# A nanobody against a WYL domain-containing protein

The target was a WYL domain-containing protein from Asticcacaulis. Its binding site spanned several strands and their neighbouring loops, mixing aromatic and aliphatic side chains with charged ones.

Target sequence: MAEAPQASSTRNVEHEQALCQAIIAGVQVILRYEDGKNERTFEPFAVYYTAKDRSRVSVSGVQVRDSAKPIGPSTPQAFDVAKITRITITSKKFKPDPRFTPTDRLYANGIICYAKV

Starting nanobody: QVQLVESGGGLVQAGGSLRLSCTASGRTSSLKNMAWFRQAPGKERDRVSAIELARGSTWYHDSVKGRFTISRDNAKNTVYLQMNSLKPEDTAVYYCAANDVPFSTLEDDMDYWGQGTQVTVSS

Here is the predicted structure of the unmutated complex.
């Protein structure tokens, strides 16, 4: 069997859809990432393609809480959606960070969904 | 057009410390983020730590929290990675990366890469 390094970048469409639901509703999510047990409270702005061939998808936003370090400033953050291991959609509304714009070069490979500003 | 040069790698015993440096040159005024990645043989490249240059916001991989500290000296266009309590599992080539986009320090969102510096932690 040939070694196929691209196999490790499989998209998680269920998580992409959950994040888009939260973005459209304007609500925070709680997520876990990679091997971490900590829960991250996150205010998502956009689900976007990080590769030209649309094989890799990320979510950008602001992390407002980390359960491992619950006191601290909010941090701009992006996550590789395939590496998110759990998403919980909450009812906590938020307003997008005013620095967000869907026309930023970060989104040049395309946006699946984004927050109204 | 930005060049990144890493330094400070080497061989160290478990429990030891190293400090990596990465200096950016060229058209650096547009840079927004710098980050350290590492790749062990046969493994995918992982983000180790990142810093937003203007505000100093930091990110750490869970496996390095409490042991590694990223810092910046904007006057020198340099970021540092202080690595304490090193473990054999930290053995990798460490790469400096930078970009000029907001919000992201993910590997696919990086614009510039250094050539890497080897860190080897012996037991």
């Amino acid at each position: 069997m040939a070694e196929a390094p691209q196999a490790s970048s499989t998209r998680n469409v269920e998580h992409e859809q959950a994040l888009c639901q939260a973005i459209i509703a304007g609500v925070q999510v709680i997520l876990r990432y990679e091997d971490g047990k900590n829960e991250r409270t996150f205010e998502p702005f956009a689900v976007y393609y990080t590769a030209k061939d649309r094989s890799r998808v990320s979510v950008s936003g602001v992390q407002v809480r980390d359960s491992a370090k619950p006191i601290g400033p909010s941090t701009p953050q992006a996550f590789d959606v395939a590496k998110i291991t759990r998403i919980t959609i909450t009812s906590k509304k938020f307003k997008p960070d005013p620095r967000f714009t869907p026309t930023d070069r970060l989104y040049a490979n395309g946006i699946i969904c984004y927050a109204k500003v | 057009q930005v060049q990144l040069v890493e330094s400070g790698g080497g061989l160290v015993q478990a429990g030891g410390s190293l400090r990596l440096s990465c200096t950016a040159s060229g058209r650096t005024s547009s840079l927004k983020n710098m980050a350290w990645f590492r790749q062990a043989p046969g493994k995918e490249r992982d983000r180790v730590s990142a810093i937003e240059l203007a505000r100093g916001s930091t990110w750490y991989h869970d496996s390095v929290k409490g042991r590694f500290t990223i810092s910046r000296d904007n006057a020198k266009n340099t970021v540092y990675l202080q690595m304490n309590s090193l473990k054999p599992e930290d053995t990798a080539v460490y790469y400096c990366a930078a970009n000029d986009v907001p919000f992201s320090t993910l590997e696919d969102d990086m614009d510039y890469w250094g050539q890497g510096t080897q860190v080897t932690v012996s037991s």

Residues are numbered sequentially along each chain, not by an antibody convention. All structures and binding effects came from computation rather than measurement. Each candidate was made from, and compared with, the best design so far, called the incumbent. Replacements always refer to the binder.

## Ser57Val, Asp100His and Ser104Val

Together, Ser57Val, Asp100His and Ser104Val sharply reduced predicted affinity. In the starting design, CDR2 residue Ser57 grazed the target's Thr75 and Pro76. In CDR3, Asp100 formed a salt bridge with target Arg105, and Ser104 lay against target Leu106. Histidine removed a negative charge and the valines added branched bulk, but the candidate had no reliable pose from which to assign blame.

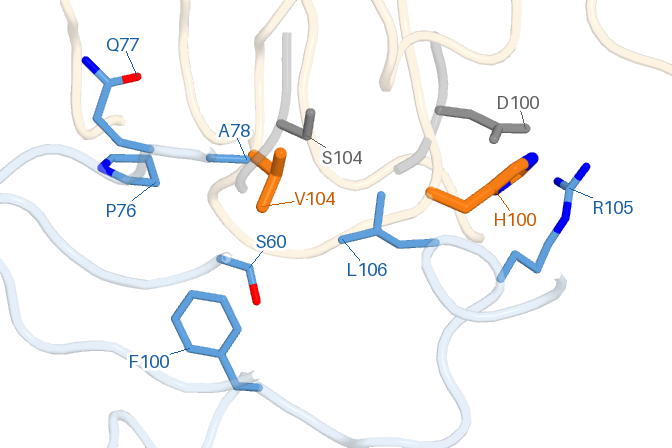
Ser104Val and Asp100His are shown near target Pro76, Arg105 and Leu106, with old side chains gray, new ones orange and target residues blue. Only one of the repeated predictions is pictured each time, with dashes for its possible hydrogen bonds; the text goes by what most predictions agree on, which may be fewer bonds.

## Arg55Leu and Asp109Tyr

With Arg55Leu and Asp109Tyr, the predicted outcome for binding was a steep decline. Arg55, in CDR2, had sat near the like-charged target Arg99, while Asp109, in CDR3, hydrogen-bonded to target Tyr48 and touched target Leu106. The complex could not be modelled with confidence. Any relief of repulsion may have been outweighed by exchanging a compact hydrogen-bond acceptor for a large ring.

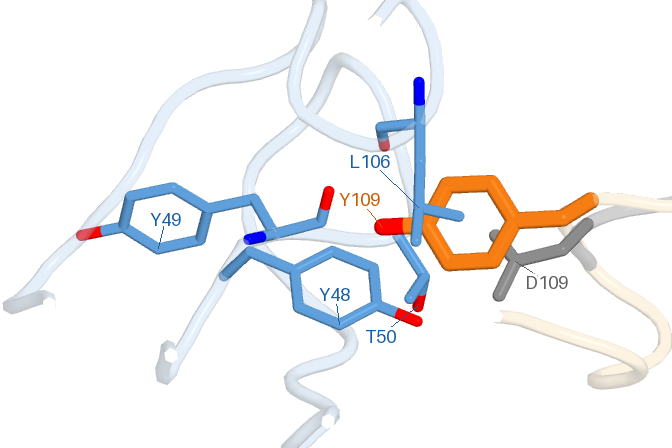
Asp109Tyr, laid onto the earlier design's pose, is shown with target Tyr48, Thr50 and Leu106.

## Phe103Tyr

What Phe103Tyr did was boost predicted binding. Phe103, in CDR3, had nestled among the target's Phe45, Pro76, Asp97, Arg99 and Phe100, with backbone hydrogen bonds to Gln77 and Ala78. Tyrosine kept Phe45 and Pro76 but traded the rest for target Ser60, Gly61 and Leu106. Binder Glu52 also lost its salt bridge to target Arg99. The ring may have found a better seat, although these contacts did not clearly explain the gain. This candidate became the incumbent.

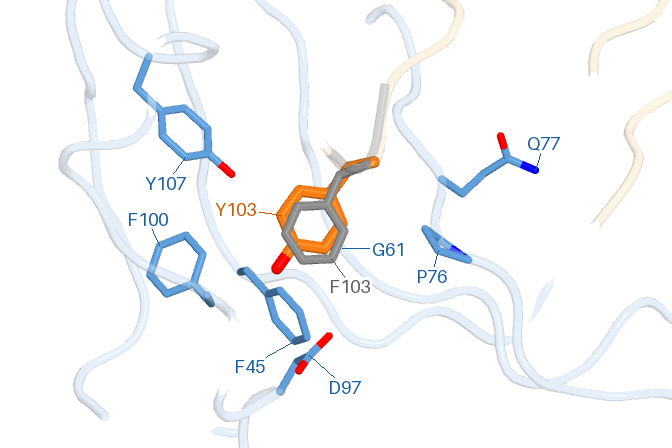
Phe103Tyr is shown among target Phe45, Gly61, Pro76 and Phe100.

## Asp100Asn, Tyr103Trp and Leu106Pro

Taken together, Asp100Asn, Tyr103Trp and Leu106Pro appeared to disfavor binding strongly in the prediction. No dependable pose emerged. Asparagine removed the charge paired with target Arg105, and tryptophan enlarged the ring beside target Phase-neighbouring Phe45 and Pro76. Proline constrained the CDR3 backbone where leucine had covered target Ala78 and Phe79. Any of these could have been responsible.

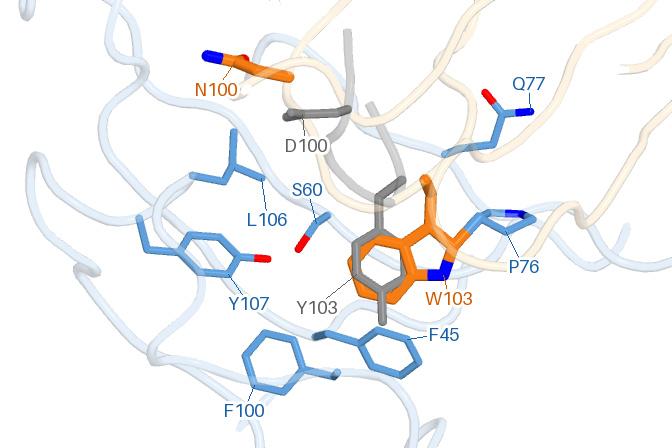
Tyr103Trp and Asp100Asn are shown with target Phe45, Pro76, Phe100 and Leu106.

## Pro102Leu

The Pro102Leu variant was predicted to be a badly impaired binder. Proline at this CDR3 position had rested against target Asp104, whereas leucine met Arg99. Binder Glu52 regained its salt bridge, and binder Ser57 and Trp59 settled against target Thr75 and Gln77, respectively. However, binder Tyr103 lost target Ser60 and Leu106, and binder Asp108 lost its packing against target Arg56. This mixed exchange did not account for so large a decline.

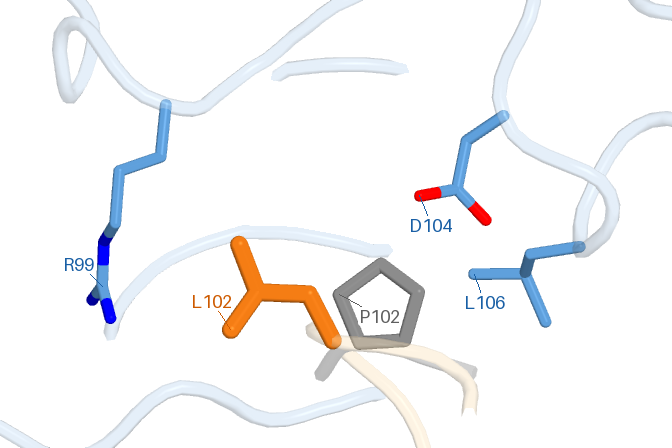
Pro102Leu is shown beside target Arg99, Asp104 and Leu106.

## Leu106Met and Asp109Leu

The Leu106Met and Asp109Leu pair greatly lowered predicted affinity, leaving no trustworthy pose. Methionine offered a more flexible hydrophobic chain to target Ala78 and Phe79, while leucine could not reproduce the aspartate's hydrogen bond to target Tyr48. The lost polar contact was a plausible cause, though the effects were not separated.

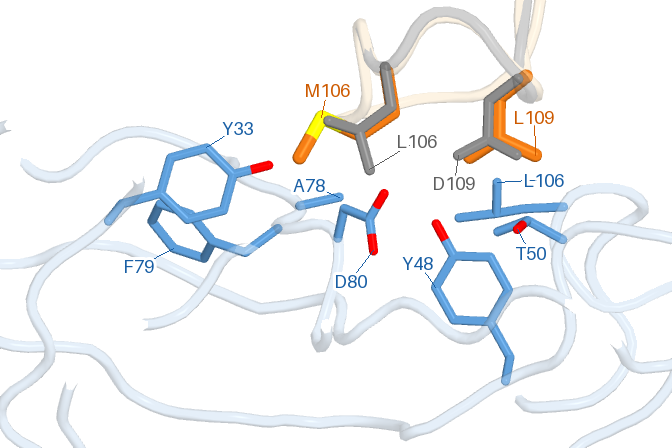
Leu106Met and Asp109Leu, laid onto the earlier design's pose, are shown with target Tyr48, Ala78 and Phe79.

## Ser57Gly and Pro102Leu

When Ser57Gly and Pro102Leu were made together, the computed outcome was an improvement. Gly57 only brushed target Pro73, Ser74 and Thr75, but Leu102 now reached target Pro76 as well as Arg99. Binder Glu52 also met Pro76, and framework Arg47 gained hydrogen bonds to target Gln77 and the Ala78 backbone. Tyr103 and Asp108 lost the same contacts as with Pro102Leu alone.

Since leucine alone had fared poorly on the same incumbent, glycine made the difference in this setting, perhaps by giving CDR2 room or flexibility beside the target. Both replacements were carried forward.

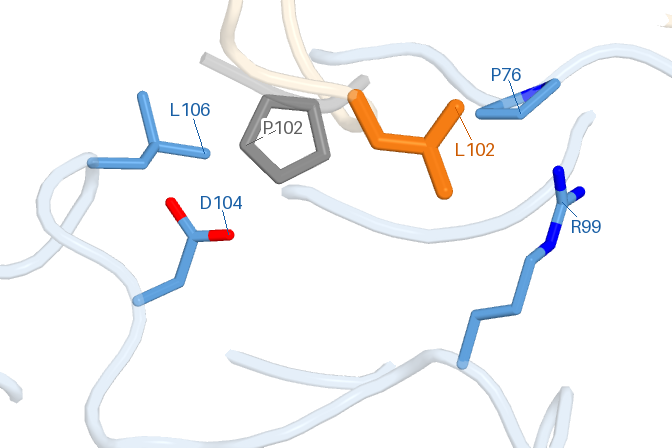
Pro102Leu is shown with target Pro76, Arg99, Asp104 and Leu106.

## Trp59Phe, Leu102Glu and Asp108Glu

The combined effect of Trp59Phe, Leu102Glu and Asp108Glu was to reduce predicted binding. The smaller ring at CDR2 position 59 retained target Arg40, Gln77 and Phe79 but lost Tyr33. Glu102 formed a salt bridge with target Arg99 and gave up Pro76, while Glu108 preserved the aspartate's contacts with target Thr50 and Arg56. Elsewhere, binder Glu44 paired with target Lys83, and binder Tyr103 lost target Gly61. The added salt bridges apparently did not repay the lost packing.

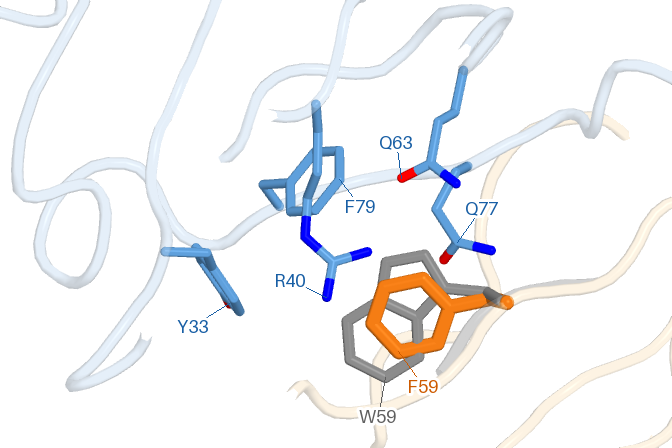
Trp59Phe is shown with target Tyr33, Arg40, Gln77 and Phe79.

## Arg55Trp

On its own, Arg55Trp appeared to disfavor modelled binding heavily. Arginine had lain against target Arg99 despite their shared charge, an arrangement possible because guanidinium groups can stack. Tryptophan can also stack with arginine, yet no convincing pose was found. The position may have needed arginine's flexible reach or polarity.

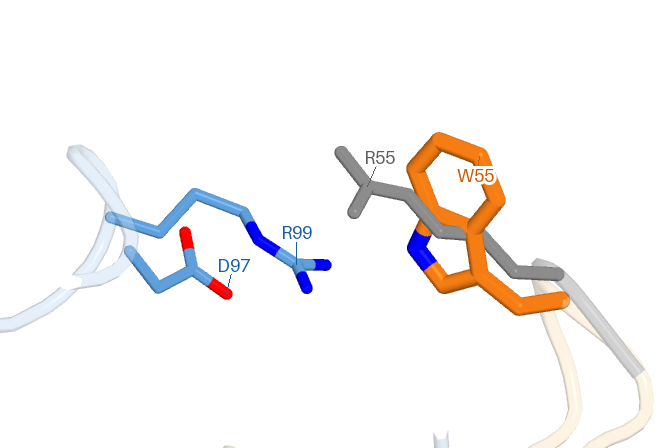
Arg55Trp is shown beside target Asp97 and Arg99.

## Met34Thr

The Met34Thr variant was predicted to be a roughly equivalent binder. Neither side chain at this CDR1 position made steady contact with the target, consistent with the small effect of shortening it and adding a hydroxyl. The incumbent stood.

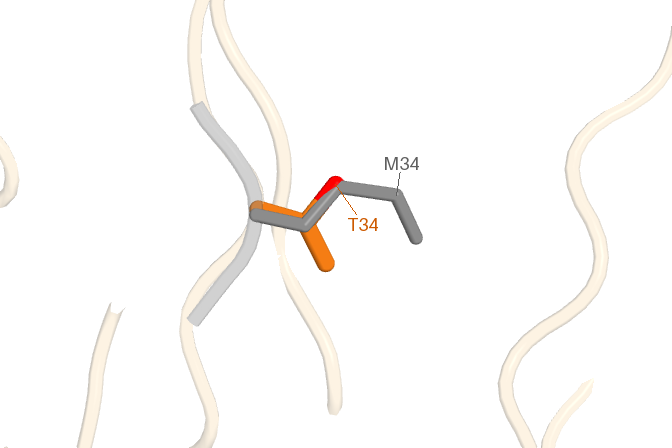
Met34Thr is shown with no target residue close enough to be drawn.

## Arg55Asp, Asp100Thr and Thr105Tyr

The Arg55Asp, Asp100Thr and Thr105Tyr replacements cut predicted affinity severely, and the binder could not be placed reliably. Aspartate might have complemented target Arg99, but threonine at position 100 removed the charge facing target Arg105. Tyrosine also added bulk in CDR3 where Thr105 had hydrogen-bonded to target Gln77 through both backbone and side chain. The charge reversal therefore could not be judged separately.

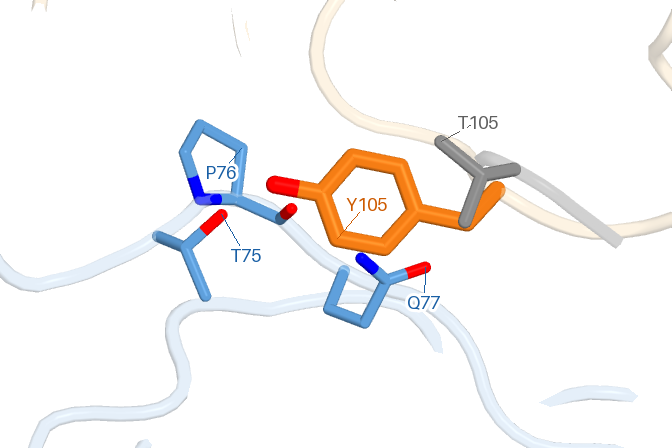
Thr105Tyr, laid onto the earlier design's pose, is shown with target Thr75, Pro76 and Gln77.

## Leu102Pro, Ser104Thr and Leu106Glu

After Leu102Pro, Ser104Thr and Leu106Glu, the expected outcome for binding was a large decline. Proline replaced the leucine spanning target Pro76 and Arg99, and threonine added a methyl group beside target Leu106. Glutamate brought a charge to the position facing nonpolar target Ala78 and Phe79. Burying that charge would probably be costly, but the pose was too uncertain to confirm this.

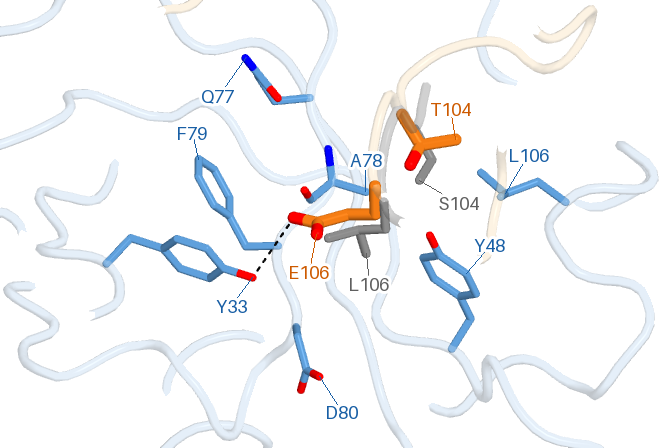
Leu106Glu and Ser104Thr are shown with target Ala78, Phe79 and Leu106.

## Asp100Glu

Asp100Glu left predicted binding much as it was. The longer acid only grazed target Arg105, where aspartate had formed a salt bridge, and binder Thr105 gained packing against target Gln77. That bridge thus seemed dispensable, at least with the negative charge retained. The incumbent was kept.

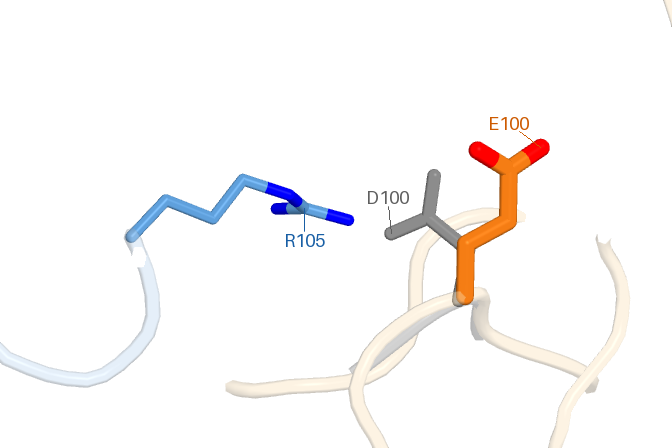
Asp100Glu is shown beside target Arg105.

## Arg55Gln, Tyr103Ser and Asp109Phe

As a group, Arg55Gln, Tyr103Ser and Asp109Phe appeared to disfavor computed binding strongly, with no credible pose. In this incumbent, Tyr103 lay among target Phe45, Gly61, Pro76, Asp97, Arg99 and Phe100, and hydrogen-bonded to Asp97 and the backbones of Ala78 and Phe100. Serine would leave much of that space empty. Glutamine altered the contact with target Arg99 and phenylalanine removed the acceptor for target Tyr48, so several causes were possible.

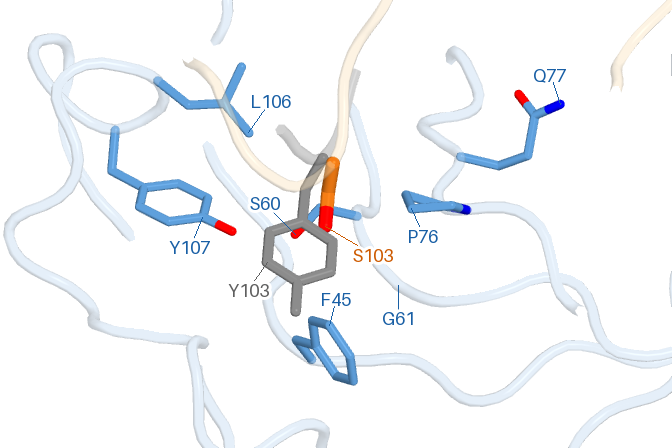
Tyr103Ser is shown among target Phe45, Gly61, Pro76 and Leu106.

## Met34Thr, Asp100Glu and Tyr103Phe

The variant combining Met34Thr, Asp100Glu and Tyr103Phe was predicted to be an improved binder. As before, Thr34 made no steady contact, Glu100 skimmed target Arg105, and Thr105 leaned against target Gln77. Phe103 gave up the tyrosine's hydrogen bonds and exchanged target Gly61 for Val62, keeping its other packing partners.

Met34Thr and Asp100Glu had each been about neutral alone, which pointed toward Phe103, although a joint effect remained possible. Because tyrosine had been favored earlier, the preferred ring seemed to depend on the surrounding sequence. This candidate became the incumbent.

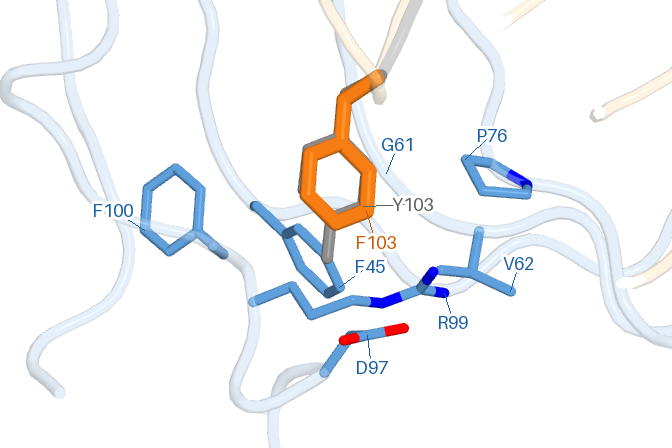
Tyr103Phe is shown among target Phe45, Val62, Pro76, Arg99 and Phe100.

## Val101Ala, Leu106Phe and Asp111Glu

The CDR3 replacements Val101Ala, Leu106Phe and Asp111Glu markedly reduced predicted affinity and gave no well-defined pose. Alanine shortened the side chain touching target Arg105 and Leu106, phenylalanine enlarged the one facing target Ala78 and Phe79, and glutamate lengthened the acid paired with Arg105. Each preserved the general chemistry, suggesting that size mattered at one or more of these positions.

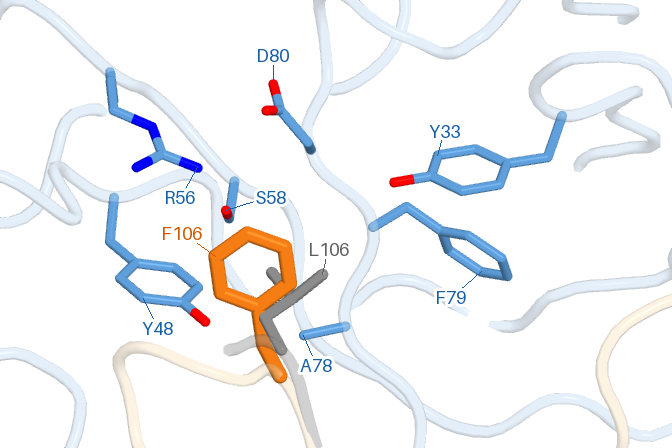
Leu106Phe is shown with target Tyr48, Ala78 and Phe79.

## The resulting design

The best design carried Met34Thr, Ser57Gly, Asp100Glu and Pro102Leu, with position 103 restored to phenylalanine. It was predicted to bind far better than the starting nanobody, through a confidently modelled interface.

Final sequence: QVQLVESGGGLVQAGGSLRLSCTASGRTSSLKNTAWFRQAPGKERDRVSAIELARGGTWYHDSVKGRFTISRDNAKNTVYLQMNSLKPEDTAVYYCAANEVLFSTLEDDMDYWGQGTQVTVSS

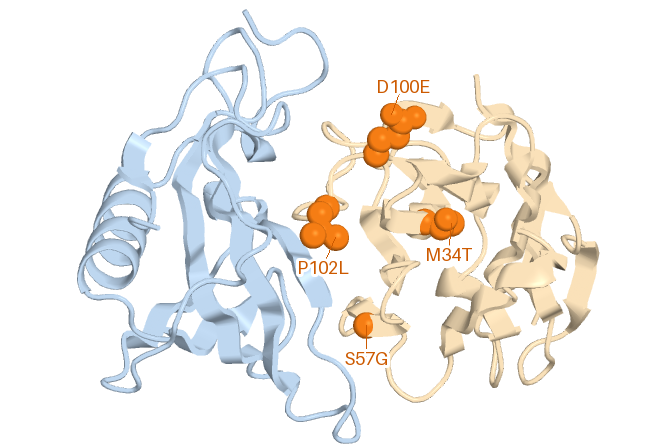
The final complex is shown with the target pale blue, the binder pale orange and side chains differing from the start as orange spheres.

## What the target wanted from a binder

The predictions favored a hydrophobic CDR3 core. Binder position 103 called for phenylalanine or tyrosine against target Phe45 and Pro76. Leu106 covered target Ala78 and Phe79, and Val101 met target Arg105 and Leu106. Leu102 was favored with Gly57, but not with Ser57. In CDR2, Trp59 supplied a broad ring against target Tyr33, Arg40, Gln77 and Phe79.

Polar contacts surrounded this core. Binder Asp108, Asp109 and Asp111 engaged target Arg56, Tyr48 and Arg105, respectively, and binder Arg47 and Thr105 hydrogen-bonded to target Gln77. Binder Glu52, Asp62 and Lys65, never varied, paired with target Arg99, Arg40 and Asp66. Position 100 accepted either acid, and position 34 either methionine or threonine.

The predictions argued against tryptophan at position 55, despite arginine's like-charged neighbour, and cautioned against trading packing for extra salt bridges. Every candidate that replaced binder Arg55, Ser104, Leu106 or Asp109, or removed the charge at position 100, fared much worse. Nearly all carried several replacements, so these features were prudent to retain rather than individually shown to be essential.